Client: The target is a DUF3297 family protein from Betaproteobacteria: MNDTPAAPPLPDRLSLDPRSPHHVAAAFQRDIGIRLNGKERSDVEEYCISEGWVKVAAGRTVDRKGRPLLIKLKGTVEAFYR

The starting antibody Fv, numbered sequentially along its heavy chain (HC) and light chain (LC), is: VH: EVQLVESGPSLVKPSQTLSLTCSVTGDSINLLYWNWIRKFPGNKLEFMGYIGGFGKIYYKPSLKSRISITRDTSKNQYFLQLNSVTAEDTATYYCARSTAGENYLYGSFAYWGQGTSVTVSS VL: DIQMTQTTSSLSASLGDGITISCRASQDIGDALNWYQQKPDGTVKLLIYYTSNLASGVPSRFSGSGSGTDYSLTISNLEQEDIATYFCQQYYSLPWTFGGGTKLEIK

Predicted structure:
């Protein structure tokens, strides 16, 4: 039976940004889904389960390098491997 | 070195589904933003949508009813499906990745494939 | 959708000249403006991001400027390798949109 290698447990906090100290490249060997308040979201840049928030991009930039402005949305966060 | 290569049919009949593959080497498709962009006859470029980490998906609203962007992590490939095509969908289709690292840019396309020409005709 | 307009569709210039390519947005885009070069062989390259920052490996004879709705790409000391079509692109608001392109020819 073919098996996918076991992925590490999803961290409490995880960022898509490779410059972030909360970026764990090994977690991204599989697709990761995120729910906020029981509803799956497709716009998350970073999550924290224990603090209960996700950060999402607004599609705008305000910094000199053209990086998106992130906004924090609070709620119950679930992260899972697909 | 990051490389993107588009593949798929060069001719599709009207009303059928256009299906394209982007094969990626040198980077994981589970991170950043992986885009589809097309260039019409007459040199007009159109951003179509993207797929990214955490299941991020965006579709240009005018295409939303017809477009699907998906990926296969095991093959490091992502895909475009465009349903119900017409002659107006005739274009060169490009896959492209966002910038990364210190210049991580949400809507900037640092790496492009060579493009694949698709004609929609009877 | 934000419309991006490049009113000049083609330019002819001589080697060693300087040229400026204009791009206008239908609304203020907050300097969220990129420039791309597409060579005749079809190869596309990011030249400039966020109005004025050179992408990696881009010669300093390329520069970008502008604000609000009006933006420019300037190429000084034109070389044969600069024969290409140049596109502006906004990333202020989804969907991202491109200008119609300006084709540069060397006479």
């Amino acid at each position: 039976m073919n098996d996918t290698p076991a992925a590490p447990p999803l961290p409490d906090r995880l960022s898509l940004d490779p410059r972030s100290p909360h970026h764990v490249a090994a977690a991204f060997q599989r697709d990761i889904g995120i729910r906020l308040n029981g509803k799956e979201r497709s716009d998350v840049e970073e999550y924290c389960i224990s603090e209960g928030w996700v950060k999402v991009a607004a599609g705008r930039t305000v910094d000199r390098k053209g990086r998106p402005l992130l906004i924090k949305l609070k709620g119950t966060v679930e992260a899972f491997y697909r | 070195e990051v490389q993107l290569v588009e593949s798929g049919p060069s001719l599709v009949k009207p009303s059928q589904t256009l299906s394209l593959t982007c094969s990626v080497t040198g980077d994981s498709i589970n991170l950043l933003y992986w885009n589809w962009i097309r260039k019409f006859p007459g040199n007009k470029l159109e951003f179509m949508g993207y797929i990214g980490g955490f299941g991020k998906i965006y579709y240009k609203p005018s295409l939303k009813s017809r477009i699907s962007i998906t990926r296969d992590t095991s093959k490091n490939q992502y895909f475009l499906q465009l349903n119900s095509v017409t002659a107006e969908d005739t274009a060169t289709y490009y896959c492209a990745r966002s910038t990364a690292g210190e210049n991580y840019l949400y809507g900037s396309f640092a790496y492009w494939g060579q493009g694949t020409s698709v004609t929609v005709s009877s | 959708d934000i419309q991006m307009t490049q009113t000049t569709s083609s330019l002819s210039a001589s080697l060693g000249d300087g040229i400026t390519i204009s791009c206008r947005a239908s609304q203020d885009i907050g300097d969220a403006l990129n420039w791309y070069q597409q060579k005749p062989d079809g190869t596309v390259k990011l030249l400039i991001y966020y109005t004025s920052n050179l992408a990696s490996g881009v010669p300093s004879r390329f520069s970008g400027s502008g604000s609000g709705t009006d933006y420019s790409l300037t190429i000084s000391n034109l070389e044969q390798e600069d024969i290409a079509t140049y596109f502006c692109q906004q990333y202020y608001s989804l969907p991202w949109t491109f200008g119609g392109g300006t084709k540069l020819e060397i006479k």

Consultant: All structures and binding effects here are predicted by computation, not measured.

Client: What does HC F54→L do?

Consultant: Predicted binding is weaker. In CDR-H2, the phenylalanine fills a largely hydrophobic pocket formed by target L14, L16, F28, I32, I34, V44, E45 and Y47. Leucine reaches the same residues but may fill the space less fully. HC G55 gains a backbone hydrogen bond to target I32, while contacts with target H23 and D43 disappear.

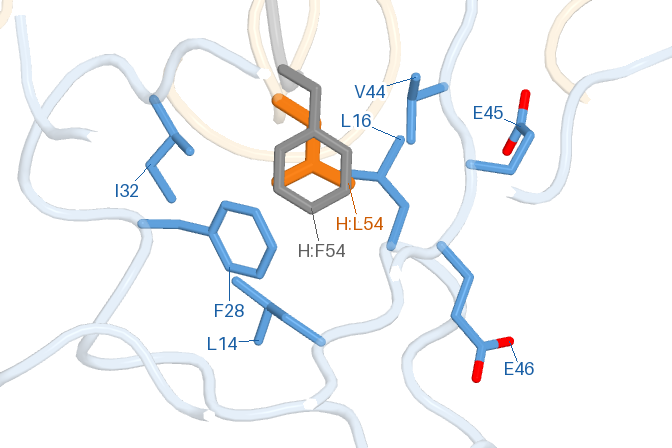
HC F54→L, with the old side chain gray, the new one orange, and target residues including L16, F28 and I32 blue. Each close-up shows one of several predicted models, with close polar atoms joined by dashes; the description keeps to bonds found in a majority of the models.

Client: And HC E102→F, in CDR-H3?

Consultant: It makes predicted binding much weaker. The glutamate residue has a backbone hydrogen bond with target R19, and its charge may suit that basic neighborhood. The phenylalanine design cannot be placed reliably on the target, so the cause is uncertain.

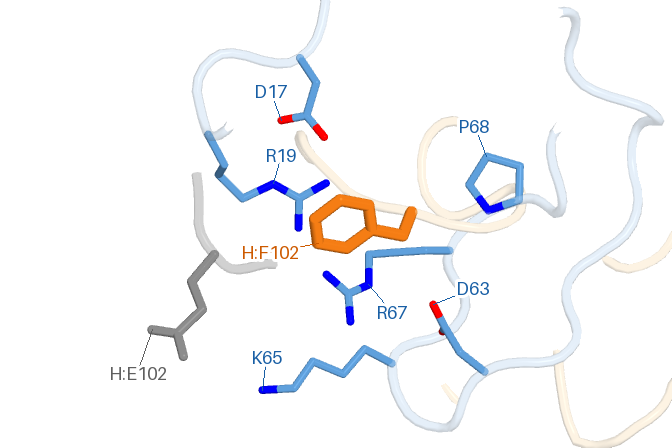
HC E102→F laid onto the earlier design's pose, near target R19, K65 and R67.

Client: What about HC F54→Y?

Consultant: Predicted binding is far weaker, and no trustworthy bound arrangement emerges. Tyrosine adds only a hydroxyl, which may be too polar or bulky for the pocket around target L16, F28 and I32.

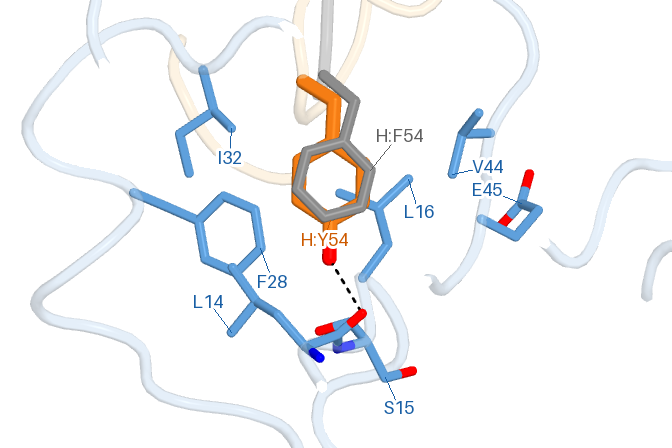
HC F54→Y among target L14, L16, F28 and I32.

Client: How does LC Y91→K fare?

Consultant: Predicted binding is stronger, and this design becomes the baseline. The CDR-L3 tyrosine rests against target G66, whereas lysine only grazes target V62. Neighboring LC Y92 gains contact with target T61. Removing the ring may let the loop settle, but lysine's own contacts don't explain the gain.

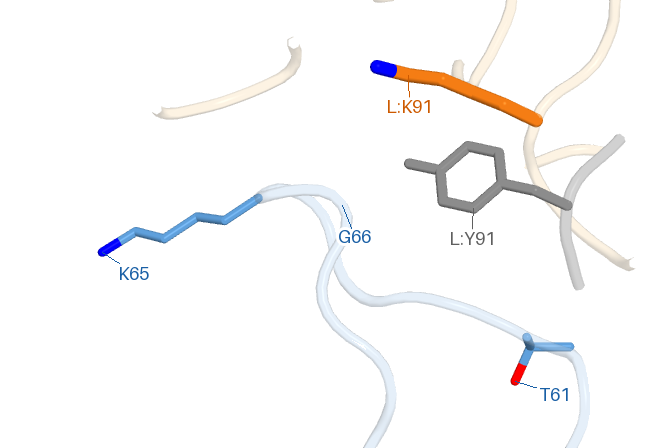
LC Y91→K beside target T61, K65 and G66.

Client: What happens with HC K56→V, in CDR-H2?

Consultant: Binding is predicted to be weaker. Lysine lies along target L16, D43 and V44 and forms a salt bridge with target E45. Valine touches only target S42 and D43. Despite new contacts elsewhere, this acidic patch seems to prefer a long, positive side chain.

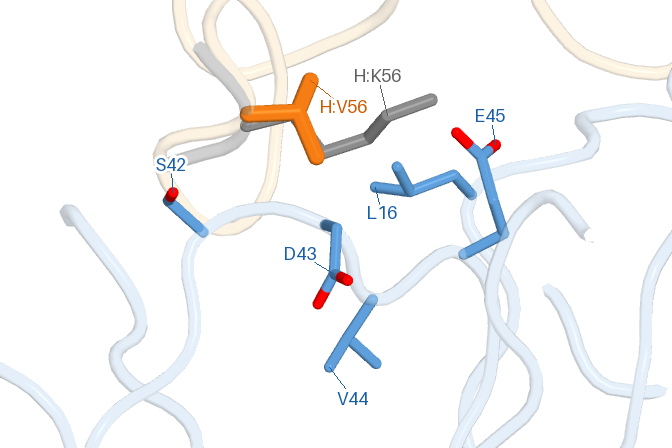
HC K56→V with target L16, S42, D43, V44 and E45.

Client: And HC Y106→H?

Consultant: That design has much weaker predicted binding. The CDR-H3 tyrosine sits against target P68, while histidine meets target V62 instead, and HC T73 loses contact with target D31. Aromatic rings often stack well on proline, and the smaller, more polar histidine is probably a poor replacement.

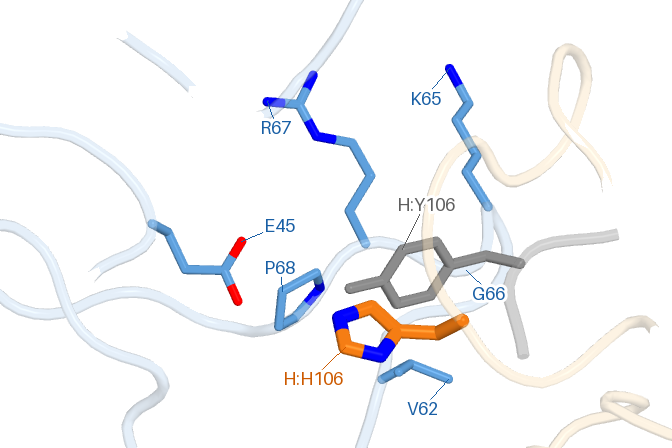
HC Y106→H near target V62 and P68.

Client: What does HC F54→L do with LC K91 present?

Consultant: Predicted binding is about the same, so the baseline keeps phenylalanine. Leucine retains the pocket contacts except target L14, and HC G55 again bonds to the backbone of target I32. The contacts don't explain why leucine is tolerated here but not in the starting design.

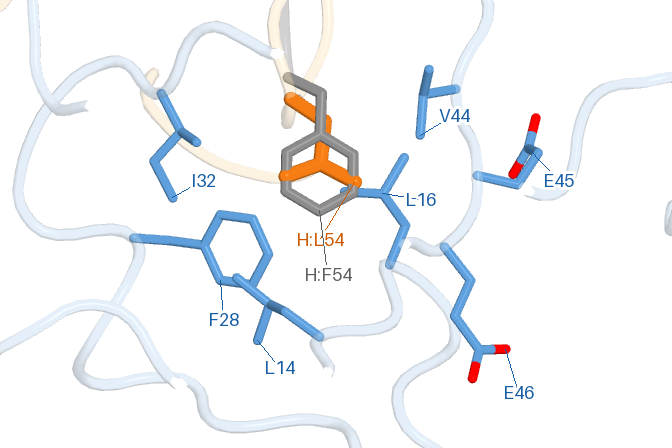
HC F54→L in the LC K91 background, with target L14, L16, F28 and I32.

Client: How about HC N103→D?

Consultant: It gives stronger predicted binding and joins the baseline. The CDR-H3 asparagine only brushes target R19 and K65. Aspartate, nearly the same size but negative, forms salt bridges with target R19 and R67 and leans on target K65, whose backbone now bonds to that of HC Y104. Matching this basic patch's charge is the likely benefit.

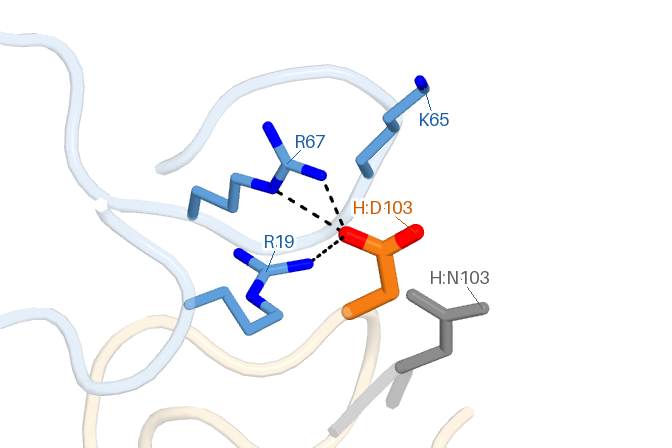
HC N103→D with target R19, K65 and R67.

Client: What comes of LC A32→L?

Consultant: Predicted binding is stronger, and the substitution is carried forward. The CDR-L1 alanine has no consistent target contact, but leucine reaches target G66. Glycine leaves its backbone exposed, plausibly offering a surface for a larger nonpolar group. LC D1 also gains a salt bridge with target R60, although HC D103 loses its contacts with target K65 and R67.

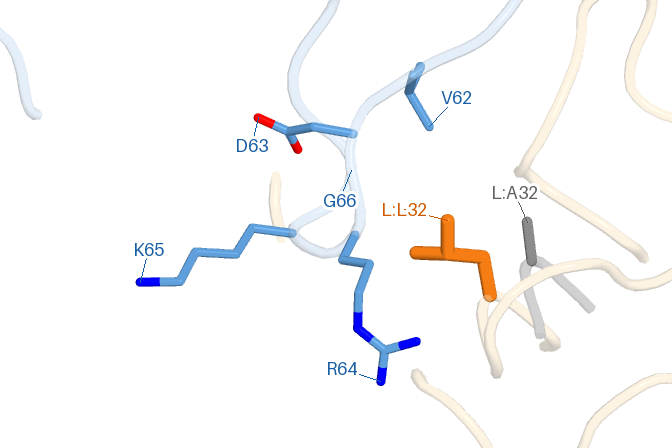
LC A32→L beside the target loop from V62 to G66.

Client: And HC G53→L, in CDR-H2?

Consultant: Predicted binding becomes far weaker. Glycine scarcely meets target L16, while leucine presses against target L16 and F28. However, HC N30 and L31 lose their packing against target F28 and H23, respectively, and HC Y33 loses its hydrogen bond to target E45. The added bulk probably displaces CDR-H1.

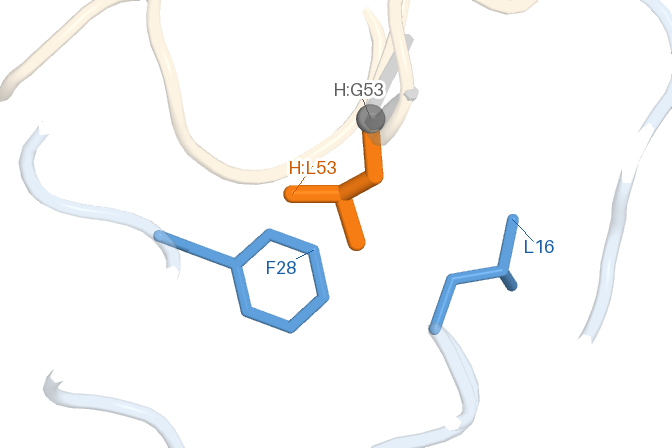
HC G53→L with target L16 and F28.

Client: What about LC Y92→F?

Consultant: Predicted binding is essentially unchanged, and tyrosine stays. Both residues contact target T61 and share a backbone hydrogen bond with target V62, so the hydroxyl looks dispensable. The bond from HC Y33 to target E45 disappears without evident cost.

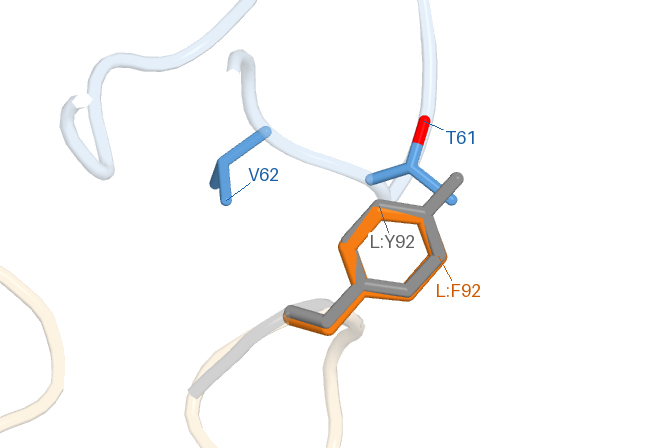
LC Y92→F beside target T61 and V62.

Client: How does HC G55→R turn out?

Consultant: It leaves predicted binding about level and isn't kept. Glycine only skims target D31, I32 and S42. Arginine forms a salt bridge with target D31 but also lies against the positive target R82, so attraction and repulsion may cancel.

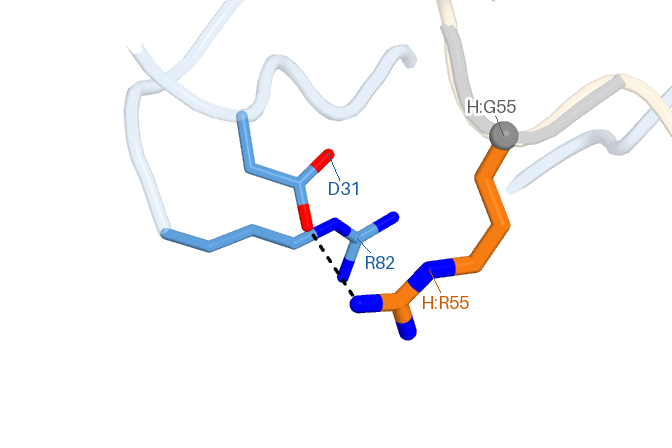
HC G55→R with target D31 and R82.

Client: And LC Y50→W, in CDR-L2?

Consultant: There is little change in predicted binding, so the baseline stands. Tyrosine hydrogen-bonds to the backbone of target R64, whereas tryptophan spreads across target R64, K65 and G66. Broader packing appears to compensate for the missing bond.

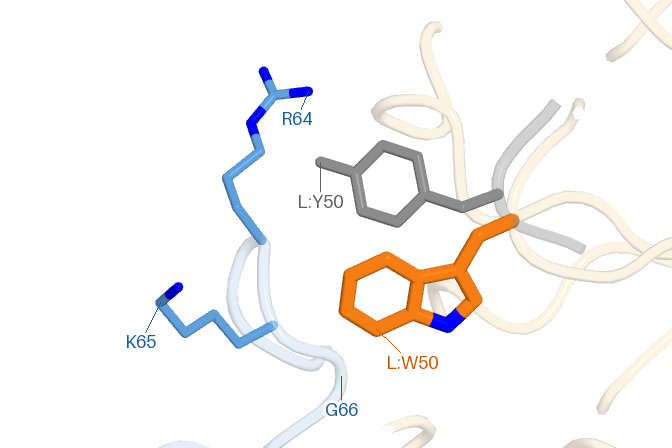
LC Y50→W near target R64, K65 and G66.

Client: What does LC L32→D do?

Consultant: The result is much weaker predicted binding. Aspartate gives up leucine's contact with target G66 and hardly reaches target V62 and D63, while LC Y50 loses its bond to target R64. Lost nonpolar packing and a like charge near target D63 may both contribute.

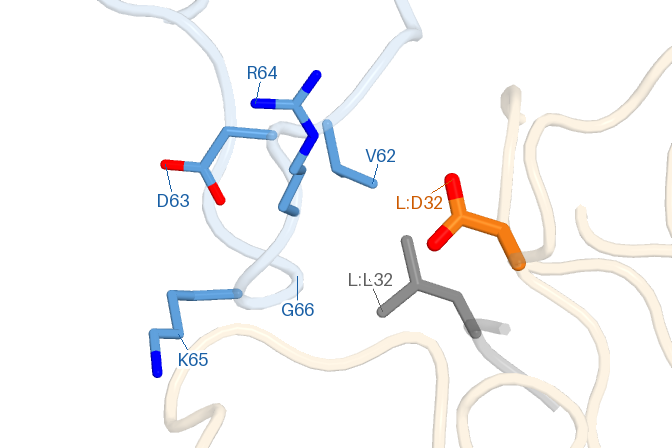
LC L32→D with target V62, D63 and G66.

Client: How about LC Y92→M?

Consultant: Predicted binding holds roughly steady, and the baseline keeps tyrosine. Methionine preserves the contact with target T61 and the backbone bond to target V62, suggesting that no ring is needed. LC S93 gains hydrogen bonds to target R60 and T61, while HC N30 loses packing against target F28.

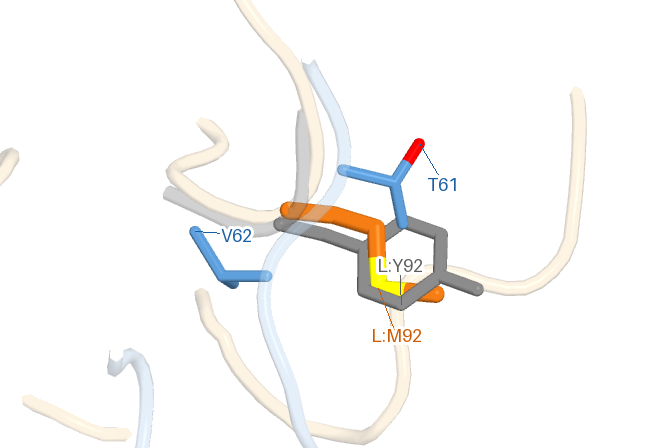
LC Y92→M beside target T61 and V62.

Client: And LC G30→E, in CDR-L1?

Consultant: Predicted binding comes out weaker. Glycine makes only glancing contact with target R64, and glutamate forms a salt bridge with it, so the contacts don't explain the loss. Perhaps the bridge fails to repay the cost of shedding water, or the loop needs glycine's flexibility.

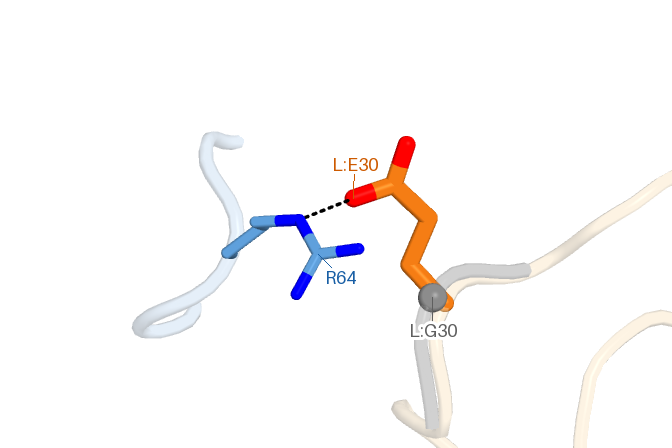
LC G30→E with target R64.

Client: Which design is best overall?

Consultant: The one combining LC Y91→K, HC N103→D and LC A32→L, with far stronger predicted binding than the start and a confidently modelled interface: VH: EVQLVESGPSLVKPSQTLSLTCSVTGDSINLLYWNWIRKFPGNKLEFMGYIGGFGKIYYKPSLKSRISITRDTSKNQYFLQLNSVTAEDTATYYCARSTAGEDYLYGSFAYWGQGTSVTVSS VL: DIQMTQTTSSLSASLGDGITISCRASQDIGDLLNWYQQKPDGTVKLLIYYTSNLASGVPSRFSGSGSGTDYSLTISNLEQEDIATYFCQQKYSLPWTFGGGTKLEIK

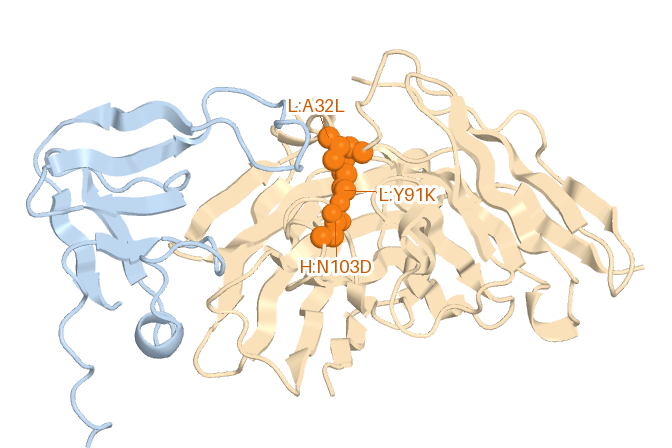
The final complex, with the target pale blue, the binder pale orange and the substituted side chains as orange spheres.

Client: So what does this target want from a binder?

Consultant: On the heavy chain, the predictions favor a hydrophobic residue at HC 54 for the pocket around target L16, F28 and I32, with phenylalanine more dependable than leucine. They also favor positive HC K56 opposite target E45, aromatic HC Y106 against target P68, and acidic HC E102 and D103 near target R19, although that pair's contacts vary between models.

On the light chain, they favor nonpolar LC L32 against target G66 and lysine over tyrosine at LC 91. LC 92 holds target V62 through its backbone and accepts tyrosine, phenylalanine or methionine, while LC 50 accepts tyrosine or tryptophan.

The predictions argue against bulk at HC 53, a hydroxyl on the HC 54 ring, valine at HC 56, phenylalanine at HC 102, histidine at HC 106, and acidic residues at LC 30 or 32. An added contact or salt bridge needs weighing against nearby charges and the contacts it may displace.